Biochemist: The target is a ribbon-helix-helix domain-containing protein from Alphaproteobacteria: MNARPRKRSLTLKGHRTSVSLEDAFWTEFQRIAAARGSSVNDLAAEVDAARGLSSGLASAIRVFVLDEVKAGR

The starting antibody Fv, numbered sequentially along each chain, is: VH: QVQLVESGPEMRKPGESLKISCKTSGYTSTYQRIAWVRQLPGKGLQWMGIIPLLINKARYHPSVQGHVTMSTDSSLTTAYLQWSSLKASDTGIYYCARIKVPGGYGIVLDSWGQGTLVTVSS VL: DIQLTQSPDSLAVSLGERATINCKSSQSFDPEKYFLSVRAWYQHKSGQPPKLLFFWFPGWVSGVSDRFSGSGSGTDFTLTIDNLQAEDVALYYCQHQFEGKFNFGQGTKLEIK

Co-folded model of the target and the binder:
């Protein structure tokens, strides 16, 4: 699996944006969304809302994925 | 302990509006989600929709899409279910429930409110 | 949309005996996509909200009580209640969530014979 971050398109609250994420994080984020019946955009919107102003969205998504995987989710 | 407390019983006529509430309390995670489930007379449990409290954007079961609206308050502790125009067929008990993600394999409803009886009749 | 059919629609079982309720899902477990699926049983007593009894994935079970157990594979799964007690009189609902689809069975009424 390529370790380089790759640009991923998202739509958050009607606005286009992008994040740079490595395939490993992006694939796992998609798995988590699918398992929960959420779209990737909606899960990203939740992470965005939870992070507030403390970190960038890509970093927040990586931490979210890490936390969920560590909890066995 | 997580508790979900729903608003009290409601009586309405067809065509009237209604908004019922589900207040959460106790320990909650950042990614709290609430499901609405109804039981119509003589029927079993029917899933209506799911709303994440953080983003105030619900996903609806097709049978209720366009008929009800789910929302949250600014404090992110209360979920709402509302009708702009009730029908007699909306008579039933409406439950809210907390969504739990059991080890990454989807969702279950691990805590339930006491239910709100909604009666719609002429 | 996932369809769930419970059998029987109702049953009466003597105190202290075993009750078994079956659920058949239109959606099977996909062994390559097991992470998209969870099965659960709910108890709904008159005058009370529904209660989650337990849930499981292939190979994992949580929320198990002493007298309540589940089993199953493919499209079929069961709830077993051992040593039936008067407090177990209720409606029982199965649930199968798969790929964001989320439905309940029609319910099974359990009574004391």
């Amino acid at each position: 699996m390529n370790a380089r971050p790759r640009k991923r398109s998202l739509t958050l609250k009607g606005h286009r944006t992008s994040v740079s994420l490595e395939d490993a994080f992006w694939t796992e984020f998609q798995r988590i969304a699918a398992a929960r019946g959420s779209s990737v955009n909606d899960l990203a919107a939740e992470v965005d809302a939870a992070r507030g102003l403390s970190s960038g969205l890509a970093s927040a998504i990586r931490v979210f994925v890490l936390d969920e995987v560590k909890a066995g989710r | 302990q997580v508790q979900l407390v729903e608003s009290g019983p409601e009586m309405r006529k067809p065509g009237e509006s209604l908004k019922i509430s589900c207040k959460t309390s106790g320990y909650t995670s950042t990614y709290q989600r609430i499901a609405w489930v109804r039981q119509l007379p003589g029927k079993g449990l029917q899933w209506m929709g799911i709303i994440p409290l953080l983003i105030n954007k619900a996903r609806y079961h097709p049978s209720v899409q366009g008929h009800v609206t789910m929302s949250t308050d600014s404090s992110l502790t209360t979920a709402y279910l509302q009708w702009s125009s009730l029908k007699a067929s909306d008579t039933g008990i409406y439950y809210c429930a907390r969504i739990k993600v059991p080890g990454g394999y989807g969702i279950v409803l691990d805590s339930w409110g006491q239910g709100t009886l909604v009666t719609v009749s002429s | 949309d996932i369809q769930l059919t419970q059998s029987p629609d109702s049953l009466a079982v003597s105190l202290g005996e075993r009750a078994t309720i079956n659920c058949k899902s239109s959606q099977s477990f996909d062994p390559e996509k097991y992470f998209l699926s969870v099965r659960a049983w709910y108890q709904h007593k008159s005058g009370q909200p529904p209660k989650l009894l337990f849930f499981w994935f292939p190979g994992w079970v949580s929320g198990v009580s002493d007298r309540f157990s589940g089993s199953g594979s493919g499209t079929d799964f069961t709830l077993t209640i051992d040593n039936l007690q008067a407090e177990d009189v209720a409606l029982y609902y199965c649930q199968h969530q798969f790929e964001g689809k989320f439905n309940f069975g029609q319910g099974t009424k359990l009574e004391i014979k």

Structural biologist: Every structure and outcome here is a computed prediction, untested by experiment.

Biochemist: What does the first trial, VH P52L, do?

Structural biologist: The proline in CDR-H2 rests against target E46. With leucine, computed binding holds level, so the starting design remains the incumbent. Leucine meets the same glutamate, and its extra bulk apparently finds nothing more to grip.

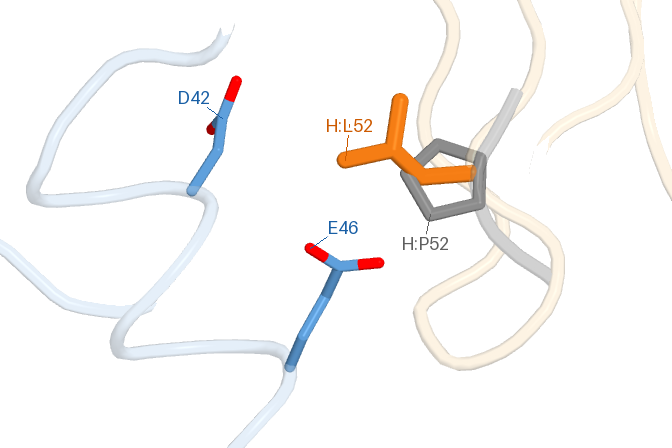
VH P52L beside target D42 and E46, with the old side chain gray, the new one orange and target residues blue. These views use one predicted model apiece and draw its polar contacts as dashes; the discussion ignores those that don't recur across predictions.

Biochemist: What about VH S29Y/G103S?

Structural biologist: VH S29, in CDR-H1, has no stable contact, and VH G103, in CDR-H3, grazes target G72. The pair is superior by the score and becomes the incumbent. The tyrosine hydrogen-bonds to target R36 and E68 and lies against E68 and R73, while the new serine only brushes target G72 and R73. Tyrosine's longer reach is a plausible explanation, but the two substitutions are not separated.

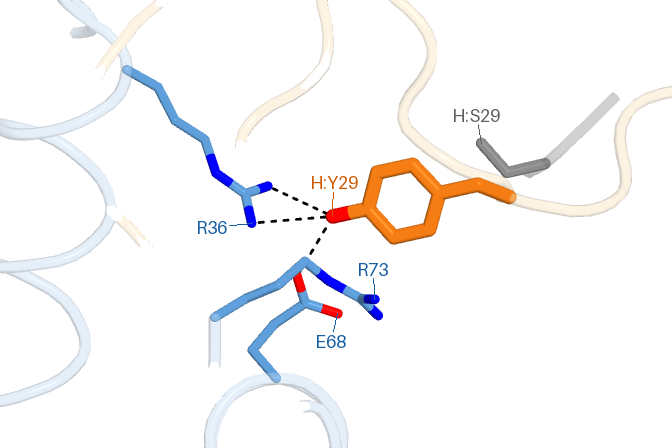
VH S29Y with target R36, E68 and R73.

Biochemist: How does VH V101I/Y105G with VL E99M fare?

Structural biologist: In the incumbent, VH V101 only skims target R36 and R73, and neither VH Y105 nor VL E99, in CDR-L3, has a lasting contact. Computed binding goes up, and all three are carried forward. Isoleucine now sits against both arginines, glycine grazes target G72 and R73, and methionine brushes target A34 through G37. Arginine's stem offers nonpolar surface, so an extra carbon may improve the fit, although removing the tyrosine or glutamate could matter too.

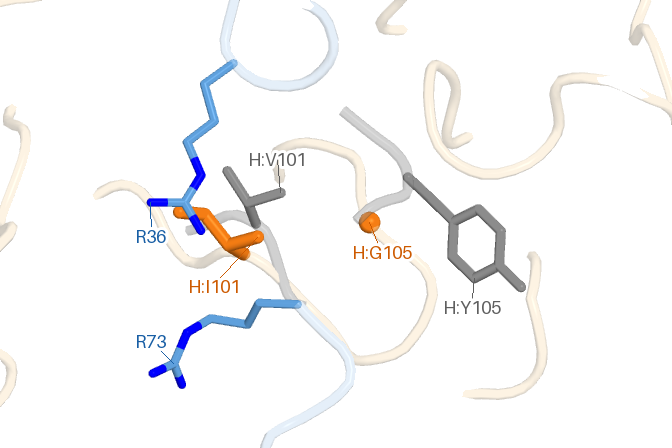
VH V101I/Y105G with target R36 and R73.

Biochemist: And VH Y29L?

Structural biologist: The tyrosine now hydrogen-bonds to target R36, E68 and R73, and leans on the latter two. The score is about unchanged, and the incumbent stays. Leucine makes no stable contact. Elsewhere, VH R33 loses its hydrogen bonds and VH I107 its packing, while VH L54 reaches target A50 and VH R59 bonds to the backbone of target R36. These shifts may offset each other, but the tyrosine's bonds look dispensable.

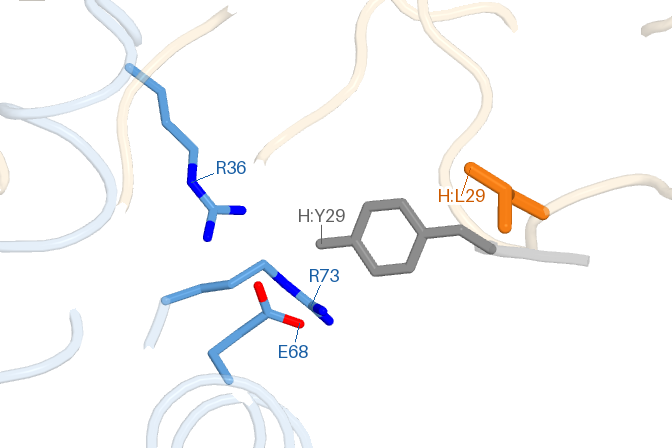
VH Y29L near target R36, E68 and R73.

Biochemist: What happens with VH I101E?

Structural biologist: The isoleucine lies against target R36 and R73. Computed binding goes down sharply, and no reliable pose emerges. Glutamate might seem a natural partner for two arginines, but the position probably calls for nonpolar packing, and stripping water from a carboxylate is costly unless its salt bridges are well aligned.

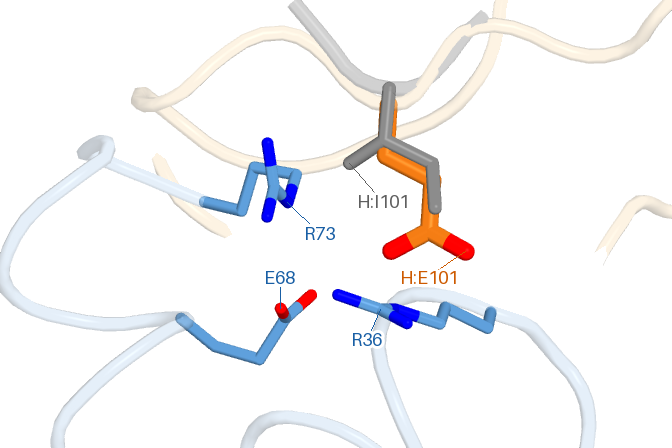
VH I101E laid onto the earlier pose, with target R36, E68 and R73.

Biochemist: What comes of VH Y31Q/R33I/I101F?

Structural biologist: In CDR-H1, VH Y31 covers target E46, V47, A50 and F64. VH R33 forms a salt bridge with target E46, lies against R36, and hydrogen-bonds to S38 and the R36 backbone. VH I101 contacts target R36 and R73. The variant is far inferior by the score and cannot be placed with confidence. Losing an aromatic ring, losing a charged network and crowding the arginines are all possible causes.

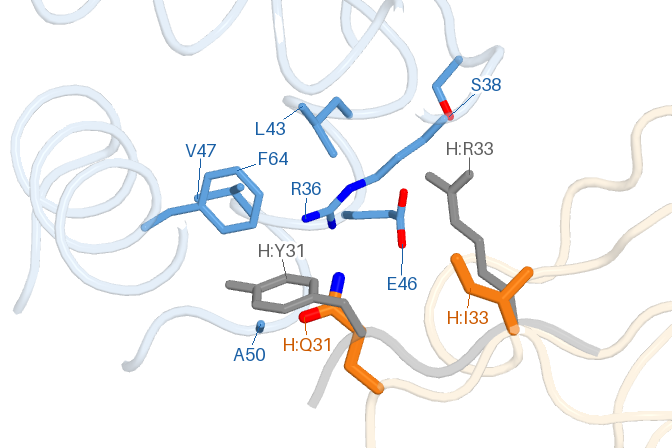
VH Y31Q/R33I laid onto the earlier pose, with target residues including R36, E46, V47 and F64.

Biochemist: And VH R33K/L54E/P102L?

Structural biologist: VH R33 holds the network just described, VH L54 rests on target E46, and VH P102 grazes target G72. There is a large drop in computed binding, with no trustworthy pose to inspect. Lysine keeps the charge but lacks arginine's spread of hydrogen-bond donors, and the new glutamate could be repelled by target E46. This trial cannot apportion the loss among the three.

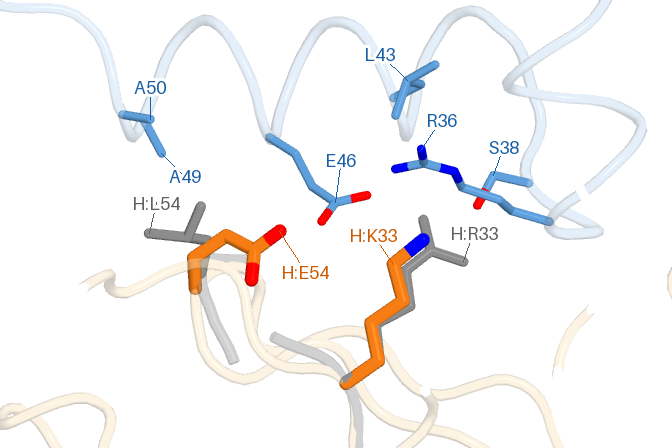
VH R33K/L54E laid onto the earlier pose, with target residues including R36, S38, E46 and A50.

Biochemist: What about VH I55L with VL F35L?

Structural biologist: VH I55 sits on target D42, A45 and E46, along one helix, and VL F35, in CDR-L1, meets target R31. Computed binding is essentially the same, so neither substitution is kept. Both leucines retain those contacts, while VH L54 gains target A50 and VL G100 gains a backbone hydrogen bond with target A35. Both sites seem to accept another hydrophobic shape.

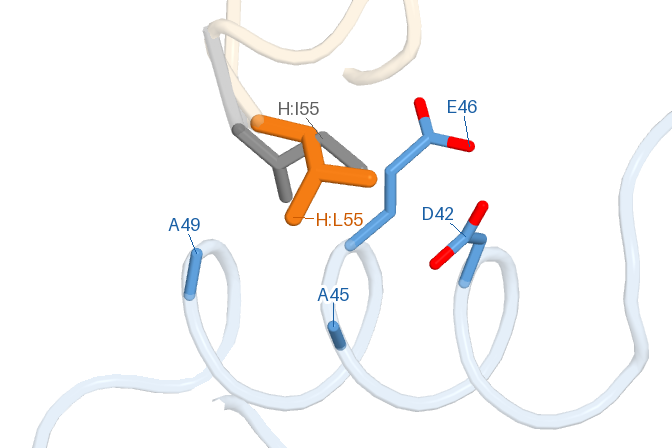
VH I55L with target D42, A45, E46 and A49.

Biochemist: How does VH R33A with VL G100D turn out?

Structural biologist: The arginine links target R36, S38 and E46, and the glycine lightly touches target A35, R36 and G37. By the score this pair is far inferior, and its pose is uncertain. Alanine cannot supply the arginine's polar bonds, and aspartate adds bulk and charge near the target backbone, so either could be responsible.

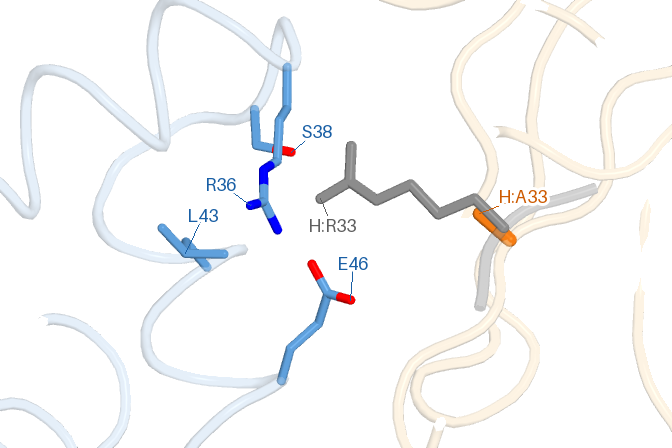
VH R33A laid onto the earlier pose, with target R36, S38, L43 and E46.

Biochemist: What does VH Y29W do?

Structural biologist: It replaces the tyrosine bonded to target R36, E68 and R73. The result is roughly a tie, and the incumbent stands. Tryptophan lies against target R36 and R73 without those hydrogen bonds, and VH R59 gains one to the target R36 backbone. Together with the leucine result, this suggests a tolerant position.

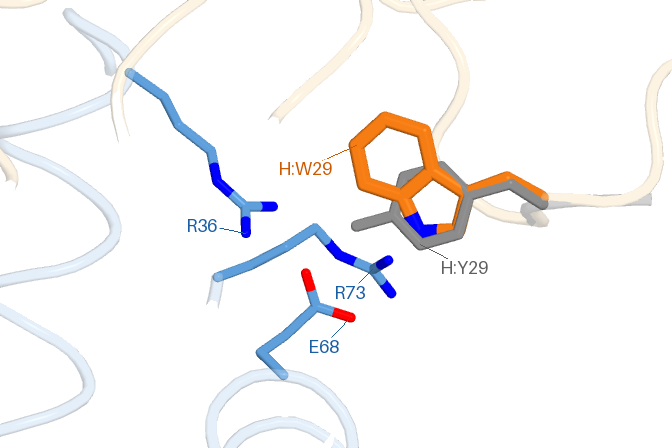
VH Y29W beside target R36, E68 and R73.

Biochemist: And VH R59T/G104H with VL G100Y?

Structural biologist: VH R59 hydrogen-bonds to the backbone of target G37, VH G104 shares a backbone hydrogen bond with target G72, and VL G100 skims target A35 through G37. Computed binding goes down. Threonine has no stable contact, histidine merely grazes target G72, and tyrosine rests on target G37. VH R33 also loses its bond to target S38. The new packing probably fails to repay the lost hydrogen bonds, though no single substitution can be blamed.

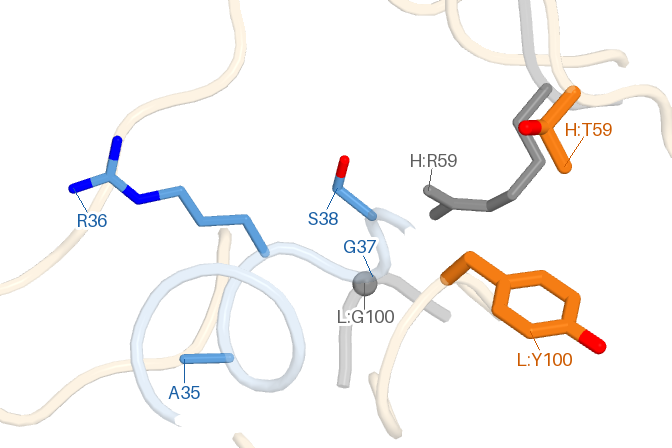
VL G100Y and VH R59T with target A35, R36, G37 and S38.

Biochemist: What about VH P102L on its own?

Structural biologist: The proline makes only glancing contact with target G72. Leucine is superior by the score, giving a new incumbent. It just brushes target G72 and R73, so contacts do not explain the gain; releasing proline's backbone constraint may help CDR-H3 settle. The earlier loss with VH R33K/L54E/P102L now seems more likely to come from the other two substitutions.

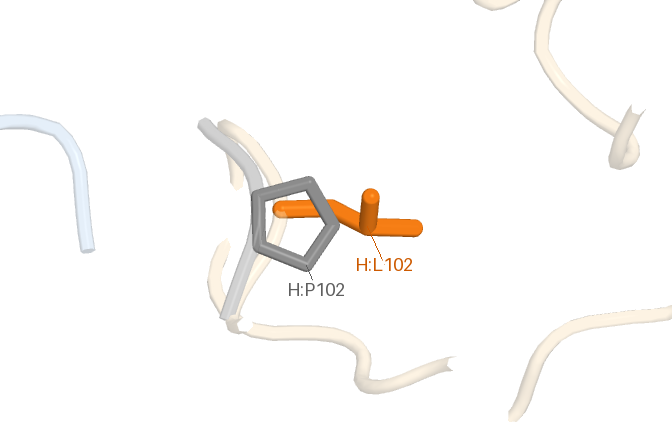
VH P102L, with no target residue close enough to draw.

Biochemist: What happens with VL G100R?

Structural biologist: The glycine lies lightly against target A35, R36 and G37. Computed binding goes down a long way. Arginine contacts target G37 and S39, and VH G106 and VL Q97 gain hydrogen bonds to the backbone of target A35, so the added contacts do not account for the loss. Every trial replacing this glycine fares poorly, hinting that a side chain disturbs the close approach here, although only this one isolates the position.

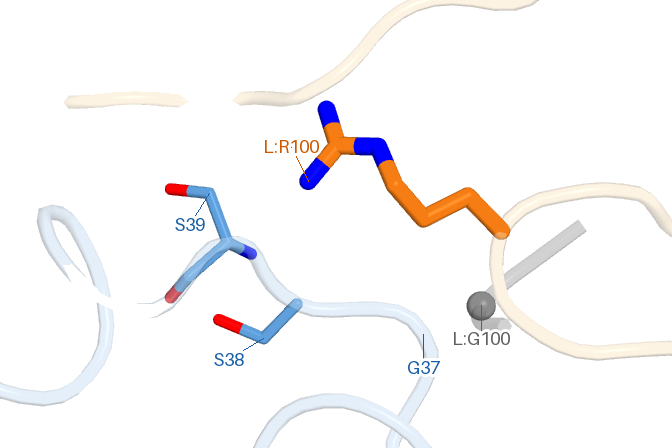
VL G100R with target G37, S38 and S39, the old binder laid onto the new pose.

Biochemist: And VH G105L?

Structural biologist: This glycine grazes target R31, A35, G72 and R73. Leucine proves far inferior by the score and finds no steady partner. VH G104 loses its backbone bond with target G72 and VH I107 leaves target R36, although VH S103 now bonds to target G72 and VH L54 reaches target A50. Glycine may allow a loop shape that larger residues hinder, which would also fit the earlier gain when tyrosine is removed.

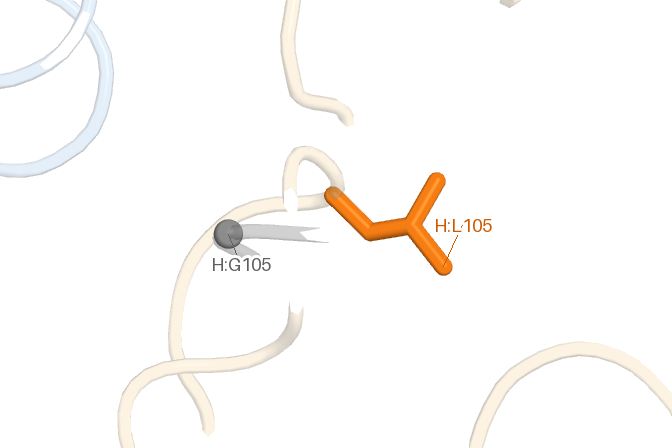
VH G105L, the old binder laid onto the new pose, with no target residue near enough to show.

Biochemist: How about VH I107R with VL F35Q?

Structural biologist: The isoleucine sits against target R36 and the phenylalanine against target R31. Computed binding goes down steeply, and the pose shifts. The new arginine only brushes target D67, and the glutamine has no lasting contact. Packing is also lost between VH L54 and target E46, VH I101 and target R36, and VL L36 and target A34. A positive charge near target R36 may be repelled, but both substitutions also remove hydrophobic surface.

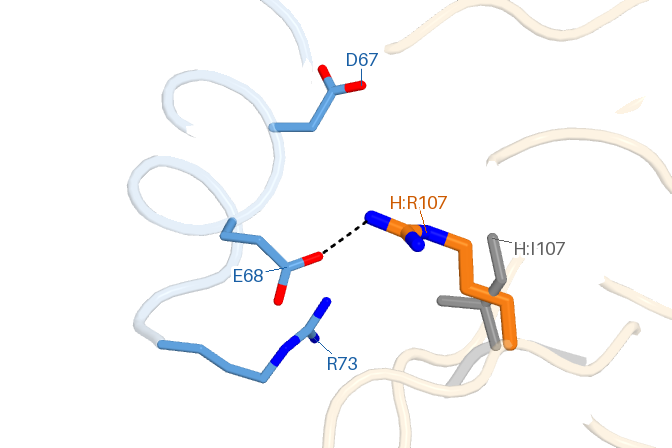
VH I107R with target D67, E68 and R73, the old binder laid onto the new pose.

Biochemist: What does VL M99F do?

Structural biologist: In the incumbent, the methionine rests on target A34. Phenylalanine is inferior by the score. It keeps that contact, while VH I107 comes away from target R36. A rigid ring may fit less easily than flexible methionine, though the contacts leave the cause unclear, since the same packing is lost without penalty in VH Y29L.

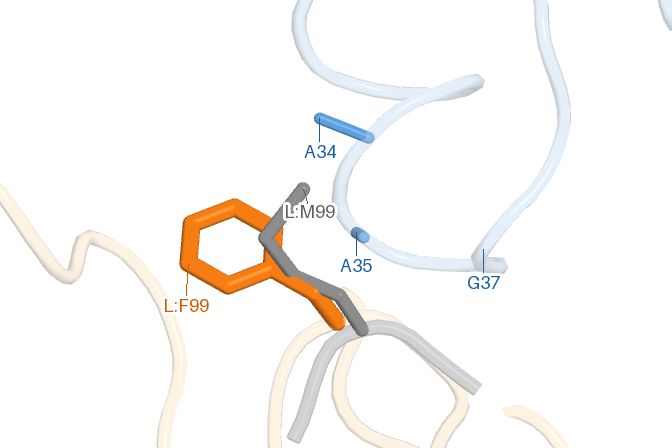
VL M99F with target A34, A35 and G37.

Biochemist: And VH Y31T?

Structural biologist: The tyrosine spans target E46, V47, A50 and F64. With threonine, computed binding goes down greatly. It makes no stable contact, and VH Y29 also loses its hydrogen bond to target R36 and its hold on target E68. Threonine is probably too short to cover this largely nonpolar patch, and the ring may also help position CDR-H1.

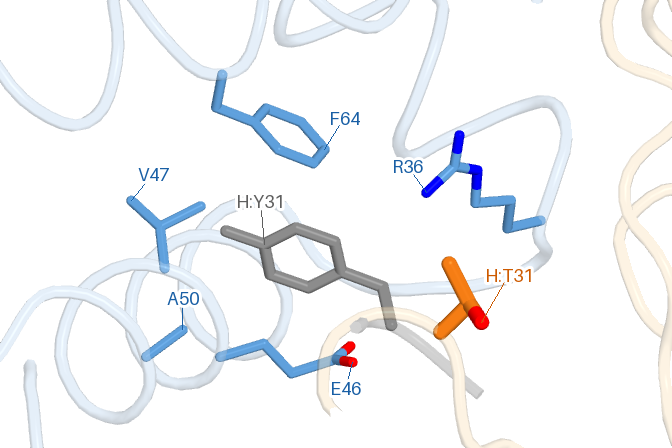
VH Y31T with target R36, E46, V47, A50 and F64.

Biochemist: Which design is best overall?

Structural biologist: It carries VH S29Y/V101I/P102L/G103S/Y105G and VL E99M, is far superior to the start by the score, and has a confidently predicted interface. Its sequence is: VH: QVQLVESGPEMRKPGESLKISCKTSGYTYTYQRIAWVRQLPGKGLQWMGIIPLLINKARYHPSVQGHVTMSTDSSLTTAYLQWSSLKASDTGIYYCARIKILSGGGIVLDSWGQGTLVTVSS VL: DIQLTQSPDSLAVSLGERATINCKSSQSFDPEKYFLSVRAWYQHKSGQPPKLLFFWFPGWVSGVSDRFSGSGSGTDFTLTIDNLQAEDVALYYCQHQFMGKFNFGQGTKLEIK

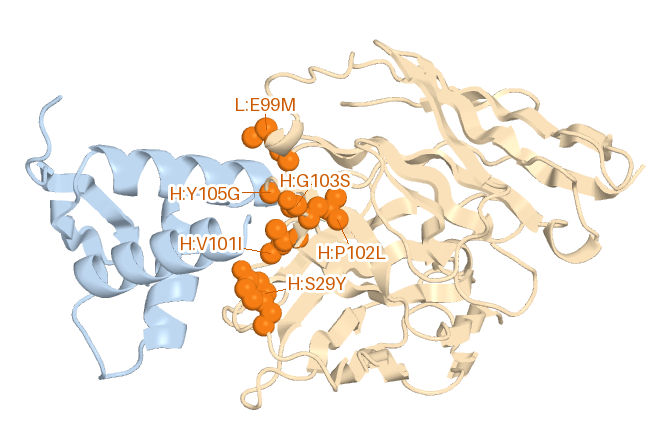
The whole final complex, with the target pale blue, the binder pale orange and side chains that differ from the start as orange spheres.

Biochemist: So what does this target want from a binder?

Structural biologist: The predictions favor a large side chain such as tyrosine at VH 31, covering target V47, A50 and F64, and aliphatic residues at VH 101 and probably VH 107 against target R36. They also favor keeping VH R33 between target R36, S38 and E46, although it is only ever replaced alongside other residues. Around this core, VH K57 pairs with target D42, hydrophobic residues at VH 52, 54 and 55 line the helix bearing target E46, and VL F35, L36 and M99 cover target R31 and A34.

In the loops, the predictions prefer glycine at VH 105 and VL 100, leucine over proline at VH 102, and methionine over phenylalanine at VL 99. VH 29, 52 and 55 and VL 35 tolerate the hydrophobic alternatives tried. What the predictions disfavor is shrinking VH 31, adding bulk at those two glycines, and putting charge where nonpolar side chains meet the target's arginines, even when that charge looks complementary.